# A helical minibinder against an ArsR-family regulator

One leucine in our target meets the binder in two ways: its side chain lies against a valine, while its backbone takes a hydrogen bond from a tryptophan. The target is an ArsR-family transcriptional regulator from Bacteroidota, and the binder is a 93-residue helical protein.

Here is the target: MATEKVMDDEKRVDKAAYVLKAVAHPLRIKIIQMLNDSKELNVSTIYKNLNAEQSLISHHLINMRDKGILDIRRSGKNIYYFLVDTAVAEVIDCIYKSKILA

And here is the starting design: NKKEEKKEKKKRKKNFKKIKKLIKKIKKDLKDVYKDWKKVFKDDPEVLDNFKEALIQFIKRMVPPIIGNYDLDEDEVDEMWDMVDDLKEELQQ

Computed backbone of the complex, before any changes:
């Protein structure tokens, strides 16, 4: 019973560490924040908002999708990215919210 | 009786060894994560400090459930907190 609970916590830490290592990049952090705010976005909106090259943004999006952090929804010819789980964005928000002493 | 008490004490020490192993693994994982984020935010020390504190609070939240689920004595509880508190210094390296 108690050993099983500790093993479950280990799995949660392993998953959290995997995700946090995958998103440890300035552009990925910004992409995640945008997707959390807007729920889903296409590649064009993301790279234009971030003033970044399309191929660079696409690389990050594909990589994060391959890792299960993002997924896509197709609507006709349009591809929209969204967060599989908003928990990663909530962690990122906590990191930046230390402006309590504004 | 003495035989049963010795058996239970030995079992408890074995379980605590497993818990220590888990905490060491968690600390290693968090240090690896911090290493990557330190590179990302080397010019943003306030953000990096917030991330460091978040990692420390994460491992600290694991301690009360472990104490409650495992019949640890006071020395084992103290050792557990020491291992967790050491993470803060280990991340400064």
């Amino acid at each position: 019973m108690a050993t099983e609970k500790v093993m479950d916590d280990e799995k949660r830490v392993d998953k959290a560490a995997y995700v946090l290592k995958a998103v440890a990049h300035p552009l990925r952090i910004k992409i995640i924040q945008m997707l959390n705010d807007s729920k889903e976005l296409n590649v064009s909106t993301i790279y234009k908002n971030l003033n970044a090259e399309q191929s660079l943004i696409s690389h990050h999006l594909i990589n994060m999708r391959d890792k299960g952090i993002l997924d896509i929804r197709r609507s006709g010819k349009n591809i929209y990215y969204f967060l599989v789980d908003t928990a990663v964005a909530e962690v990122i928000d906590c990191i930046y919210k230390s402006k309590i002493l504004a | 009786n003495k035989k049963e008490e010795k058996k239970e004490k030995k079992k408890r020490k074995k379980n605590f060894k497993k818990i220590k192993k888990l905490i060491k693994k968690i600390k290693k994982d968090l240090k690896d994560v911090y290493k990557d984020w330190k590179k990302v935010f080397k010019d943003d020390p306030e953000v990096l400090d917030n991330f460091k504190e978040a990692l420390i609070q994460f491992i600290k939240r694991m301690v009360p459930p472990i104490i409650g689920n495992y019949d640890l004595d006071e020395d084992e509880v103290d050792e557990m907190w020491d291992m967790v508190d050491d993470l803060k210094e280990e991340l400064q390296q």

All structures and binding effects come from computer predictions, and experiments might tell a different story. A script picks substitutions in the binder, and each new design is compared with the best so far, which we call the template.

## The first helix and the target's charged face

We begin with K18L/D29K/E46D. Binder K18 has no lasting contact, D29 sits near the like-charged target D14, and E46 grazes target S98. This binder is predicted to bind more strongly than the start, and it becomes the template. K29 forms a salt bridge with target D14 and rests on V13, while L18 and D46 make no lasting contact. Turning repulsion into attraction is the likeliest reason, though three residues change together.

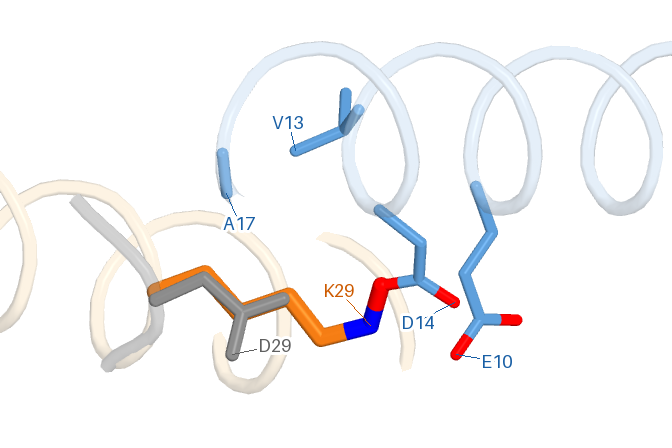
D29K with target E10, V13, D14 and A17; close-ups show old side chains in gray, new ones in orange and target residues in blue. These views use one predicted model apiece and draw its polar contacts as dashes; the text counts only contacts that most of the models share.

Next comes I26Y/D32Q/V33A. In the template, I26 touches target V13, D32 pairs with target K21, and V33 covers target A17, L20 and K21. By the model, this variant should bind less tightly. The binder shifts: Y26 keeps its contact, Q32 loses the salt bridge, and A33 reaches only target L20. Giving up both charge and bulk here is plausibly costly.

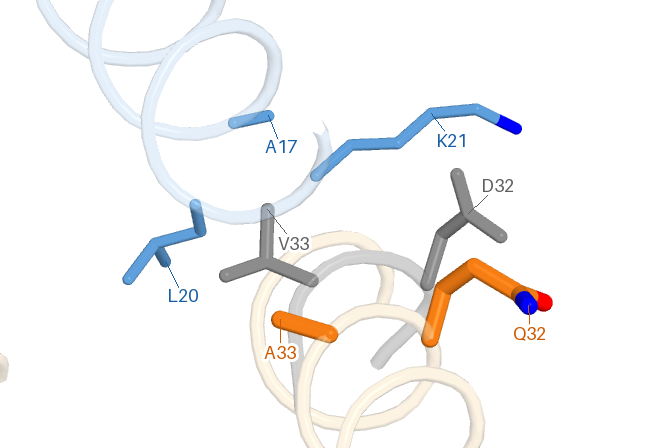
V33A and D32Q with target A17, L20 and K21.

In K25E/I26V/F51Y, the old residues are K25, grazing target E10, I26 on target V13, and F51 on target I95. Predicted binding deteriorates sharply, and the model cannot place the binder reliably. A glutamate facing acidic residues and a hydroxyl in a greasy patch are both suspects.

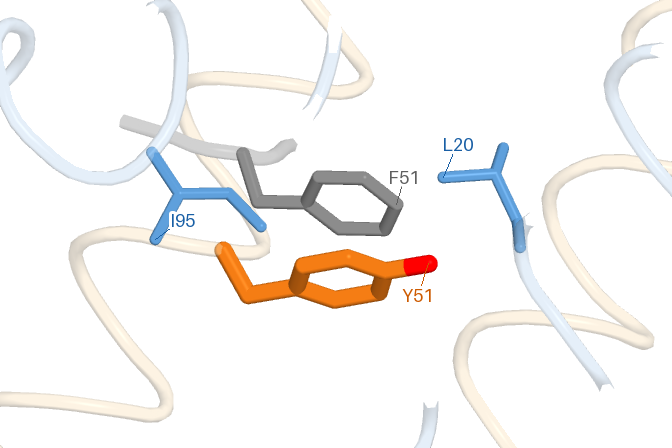
F51Y with target L20 and I95.

## The tryptophan and its neighbours

Now take W37R/F41M/D46S. W37 hydrogen-bonds to the target's L20 backbone and nestles among its L20, V23, A24 and I29. F41 lies on target I95 and Y96, and D46 is free. This binder is predicted to bind far more weakly than the template, with no dependable arrangement. Putting arginine's charge among nonpolar side chains may be the main problem.

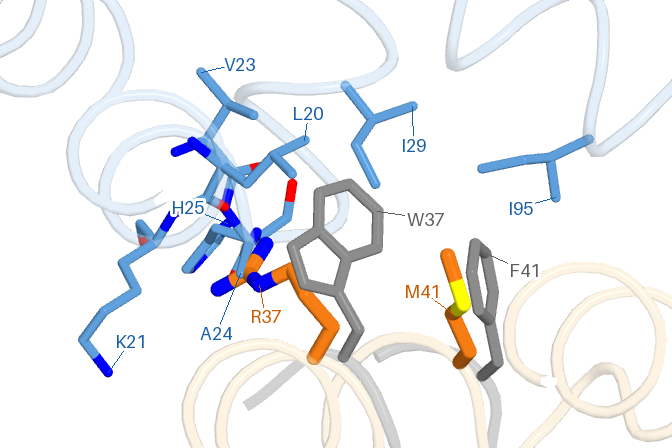
W37R and F41M, overlaid on the template's pose, with target L20, K21, V23, A24, H25, I29 and I95.

K25R/W37F replaces the same tryptophan, along with the lysine that grazes target E10. We expect this variant to bind less tightly. In a shifted pose, R25 bridges to target E10 and D14, but F37 keeps only target A24 and I29. Phenylalanine is smaller and lacks the indole NH for the backbone hydrogen bond, which probably outweighs the new charge pairs.

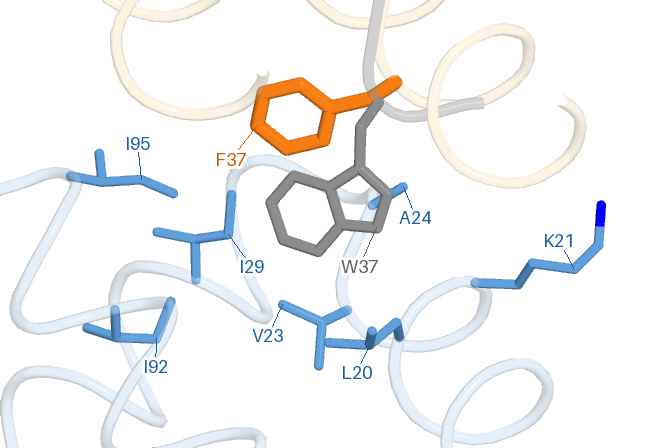
W37F with target L20, K21, V23, A24, I29, I92 and I95.

F41K/V47L/N50D changes F41 and V47, both on target I95 and Y96, and N50, which hydrogen-bonds to the target's I95 backbone and touches its S98. Predicted binding falls steeply, and no trustworthy complex emerges. Two new charges beside a hydrophobic patch could explain it.

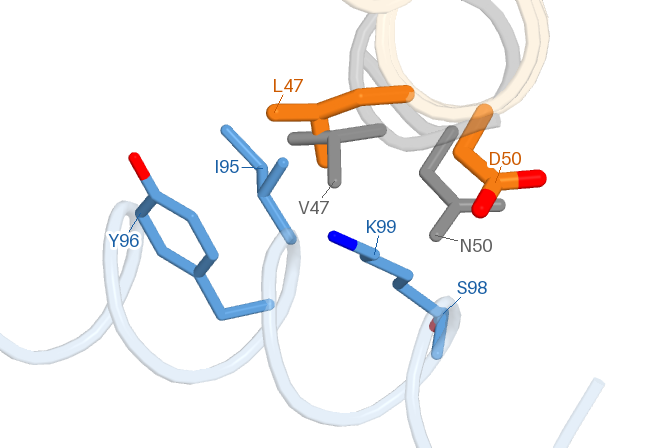
N50D and V47L, overlaid on the template's pose, with target I95, Y96, S98 and K99.

Consider K29Y/N50D/F51Y, which replaces the lysine paired with target D14 and two residues that contact target I95. The model rates this binder far weaker than the template and leaves its position uncertain. Tyrosine cannot keep the salt bridge, but the other two substitutions have also appeared in heavy losses, so we cannot assign blame.

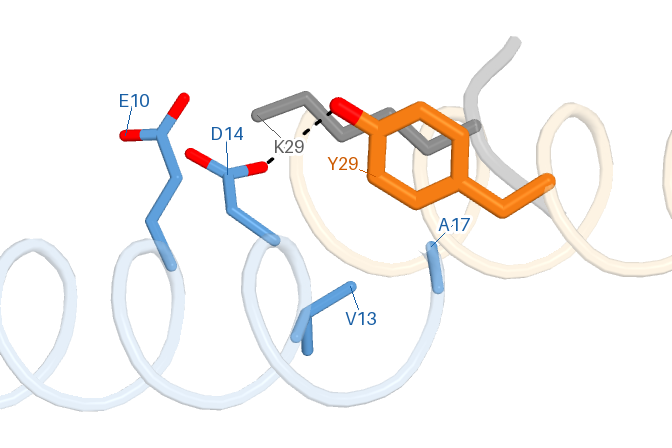
K29Y with target E10, V13, D14 and A17.

With L22I/W37E/F51Y, we alter L22 on target V6, the tryptophan at target L20, and F51 on target I95. This variant should, by prediction, bind much less tightly. Again there is no reliable pose. Glutamate can neither fill the tryptophan's space nor donate its hydrogen bond, although F51Y may contribute too.

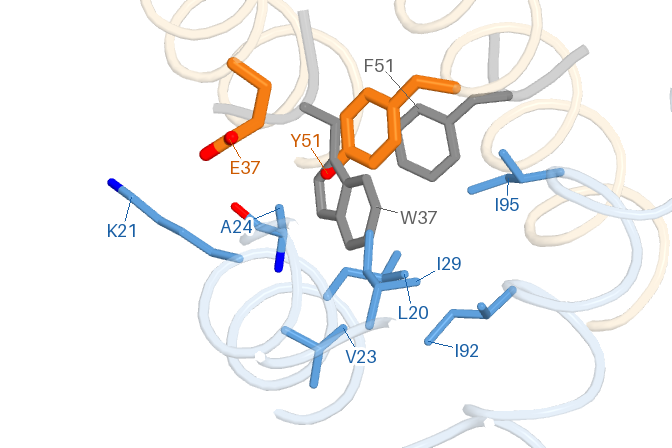
W37E and F51Y with target L20, K21, V23, A24, I29, I92 and I95.

## The connecting loop and the second helix

N50G stands alone, removing the side chain at the target's I95 backbone and S98. Predicted binding improves, and this becomes the template. G50 only brushes target I95, but the binder resettles: W37 now reaches that isoleucine, and F41 moves from target I95 and Y96 to A24 and P26. The extra room apparently allows a fit worth more than the lost hydrogen bond.

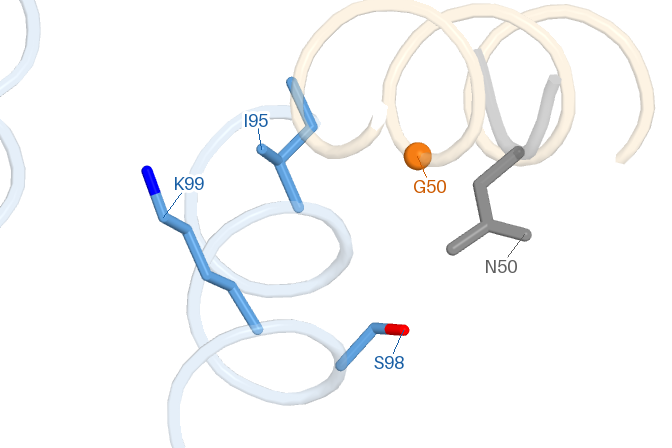
N50G with target I95, S98 and K99.

F41I then changes just that phenylalanine on target A24 and P26. This binder is predicted to bind about as strongly as the template, which stays. I41 merely grazes target I29, and binder V40 gains a contact there. The ring seems dispensable when another hydrophobic residue takes its place.

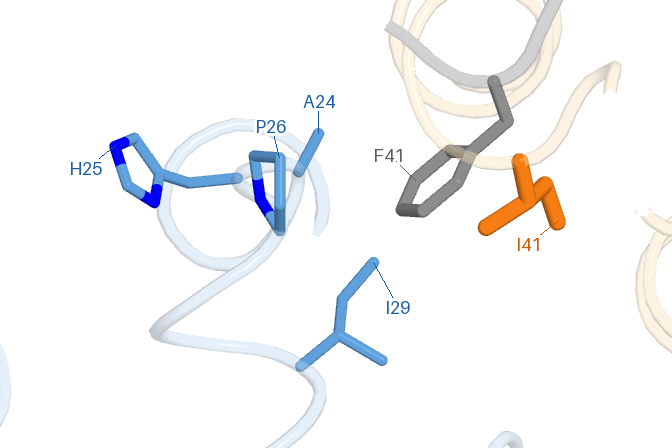
F41I with target A24, H25, P26 and I29.

F41H/F58V replaces the same ring, plus F58, which rests on target A16. We expect far looser binding, and the model finds no convincing placement. Since position 41 tolerates isoleucine, histidine's polarity or the lost bulk at 58 seems a likelier cause than the loss of F41 itself.

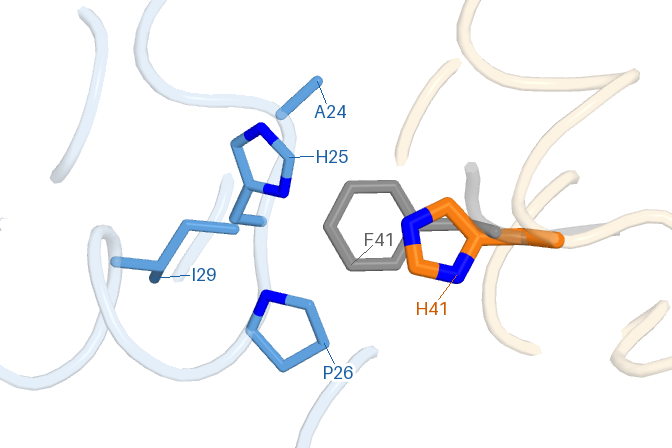
F41H with target A24, H25, P26 and I29.

In V47A/R61K/I66V, V47 starts on target I95, R61 pairs with target E90, and I66 skims target D9. Binding probably deteriorates, according to the model. The pose moves, A47 hardly reaches target I95, V66 grazes target V6, and K61 loses the salt bridge. All three side chains are shorter, and reach may matter even when charge is conserved.

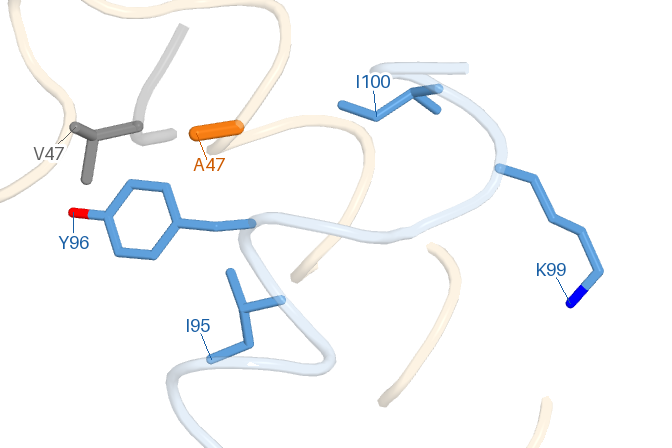
V47A with target I95, Y96, K99 and I100.

## Around the target's N-terminal helix

For K25R/I26L, the template has K25 paired with target E10 and I26 on target V13. Computed binding is about as strong as before, so the template stays. R25 pairs with target D14 instead, and L26 keeps the same partner. This looks like an even trade.

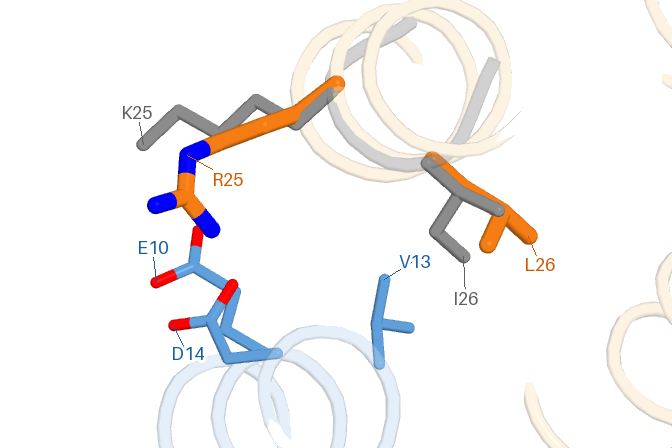
K25R and I26L with target E10, V13 and D14.

K25R/N69G/D73S changes that lysine again, with two loop residues: N69, which brushes target K5, and the uninvolved D73. The variant is expected to bind more tightly, and we carry all three forward. R25 holds the salt bridge to target E10, while G69 and S73 have no lasting partners. The contacts do not explain this gain.

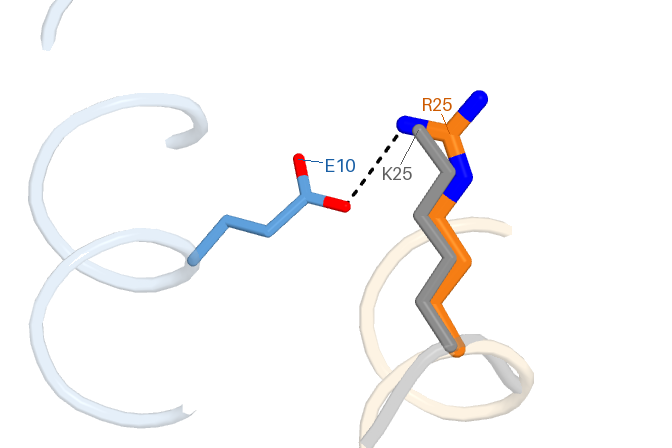
K25R with target E10.

Next is F51H/I66F. By now F51 lies on target L20 and V91, and I66 on target D9. Predicted binding worsens greatly, with no credible pose. Histidine may be too polar for this nonpolar surface, or the larger ring at 66 may not fit.

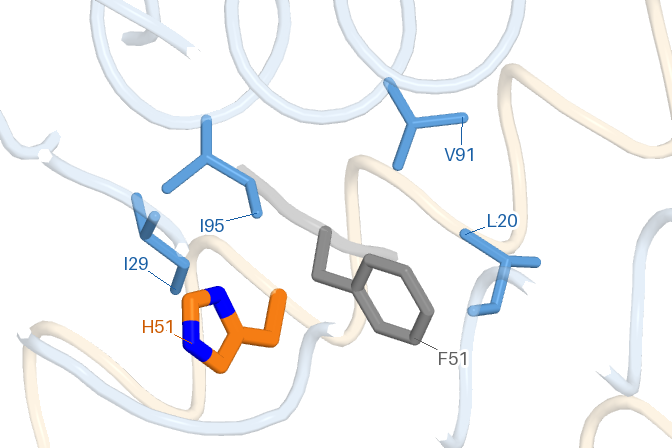
F51H with target L20, I29, V91 and I95.

## The hydrophobic patch and its edges

V47T/Y70S replaces V47, on target I95, and Y70, which rests on target A2 and hydrogen-bonds to its backbone. The model has this binder binding more weakly than the template. The pose shifts, and T47 touches target I95 and Y96, but S70 scarcely reaches target A2. Losing the tyrosine's hold may be the cost, though threonine also adds polarity to the patch.

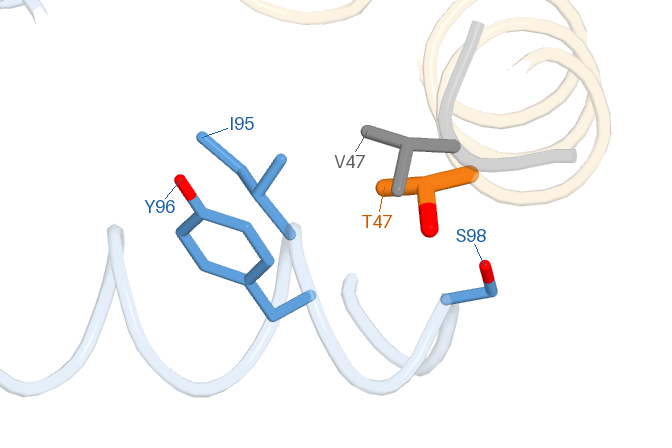
V47T, with the old binder overlaid on the new pose, beside target I95, Y96 and S98.

W37F/F41I/F51A changes three aromatics. W37 holds the target's L20 backbone and touches its V23, A24, I29 and I95. F41 spans target A24, H25, P26 and I29, and F51 covers target L20 and V91. This variant is predicted to bind less tightly. F37 loses the hydrogen bond and target V23, I41 loses contact, and A51 touches only target I95. The patch is probably underfilled, echoing the earlier W37F design.

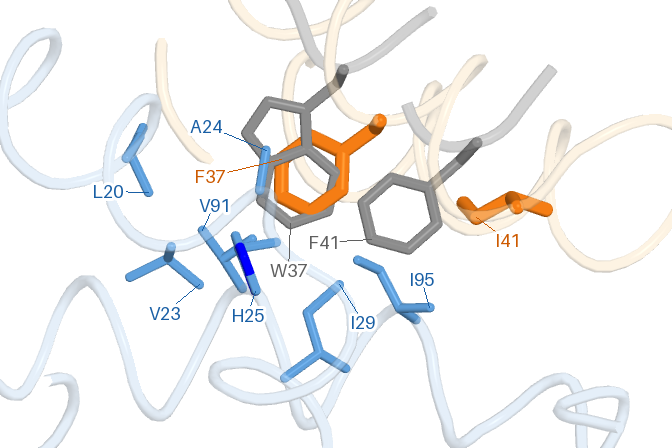
W37F and F41I with target L20, V23, A24, H25, I29, V91 and I95.

In A54G/P65D, A54 sits against target V91 and C94, and P65 grazes target K5. Predicted binding improves, giving a new template. G54 only skims its old partners, but D65 forms a salt bridge with target R12, and both D65 and I66 gain backbone hydrogen bonds to target K5. Replacing proline adds a charge and frees a backbone NH, which plausibly helps, though the glycine may share the credit.

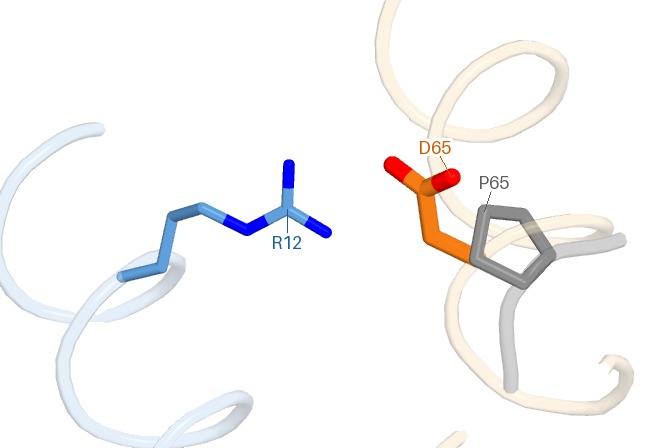
P65D with target R12.

I26L/F51L/K52E changes I26 on target V13, F51 on target V91 and I95, and K52, which has no partner. This binder is predicted to bind more strongly, and it replaces the template. L26 stays on target V13, L51 keeps target I95, and E52 remains free. Meanwhile W37 gains target I92, and R25 adds a bridge to target D14. A smaller hydrophobe at 51 may let the tryptophan settle better, but no design isolates that effect.

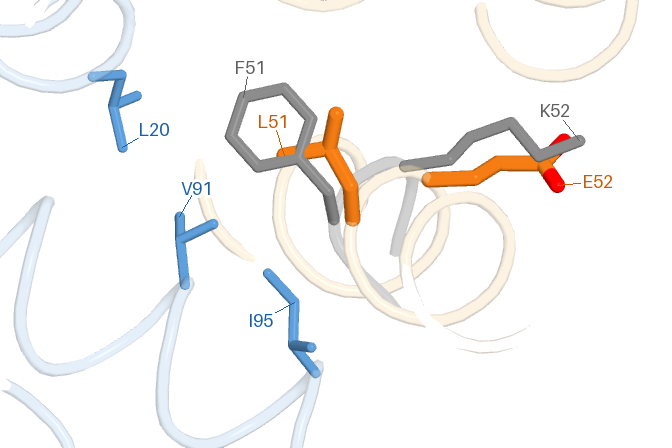
F51L and K52E with target L20, V91 and I95.

## The whole interface

That last design is the best overall, with a confidently modelled interface and far stronger predicted binding than the start. It carries K18L/K25R/I26L/D29K/E46D/N50G/F51L/K52E/A54G/P65D/N69G/D73S.

Its sequence is: NKKEEKKEKKKRKKNFKLIKKLIKRLKKKLKDVYKDWKKVFKDDPDVLDGLEEGLIQFIKRMVPDIIGGYDLSEDEVDEMWDMVDDLKEELQQ

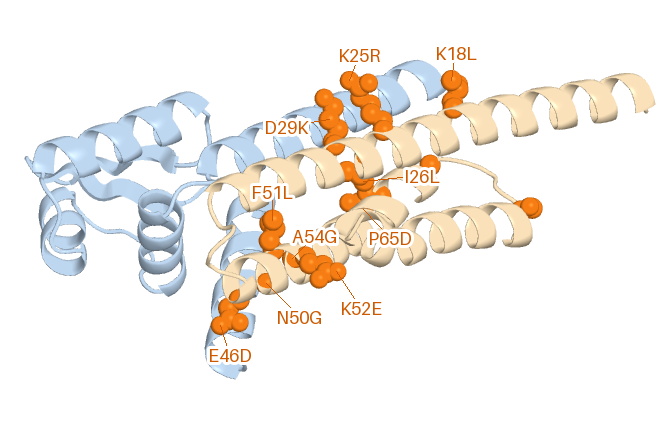
The final complex, with the target in pale blue, the binder in pale orange and side chains that differ from the start as orange spheres.

So what does this target want? The predictions favor a hydrophobic centre built on binder W37, which bonds to the target's L20 backbone and fits among its V23, A24, I29, I92 and I95. Around it they favor nonpolar side chains: valine at 33 and 47, phenylalanine or isoleucine at 41, leucine at 51 and phenylalanine at 58. At 50, they prefer the room that glycine leaves.

At the edges, they favor complementary charge: binder R25 and K29 facing target E10 and D14, binder R61 reaching target E90, and binder D65 meeting target R12. Binder Y70 holds the target's N-terminal end.

They disfavor acids facing target E10 and D14, replacing the tryptophan, and polar or charged side chains at 41 and 51. Most of those warnings come from combined substitutions, so they speak more firmly about the overall pattern than about any one residue.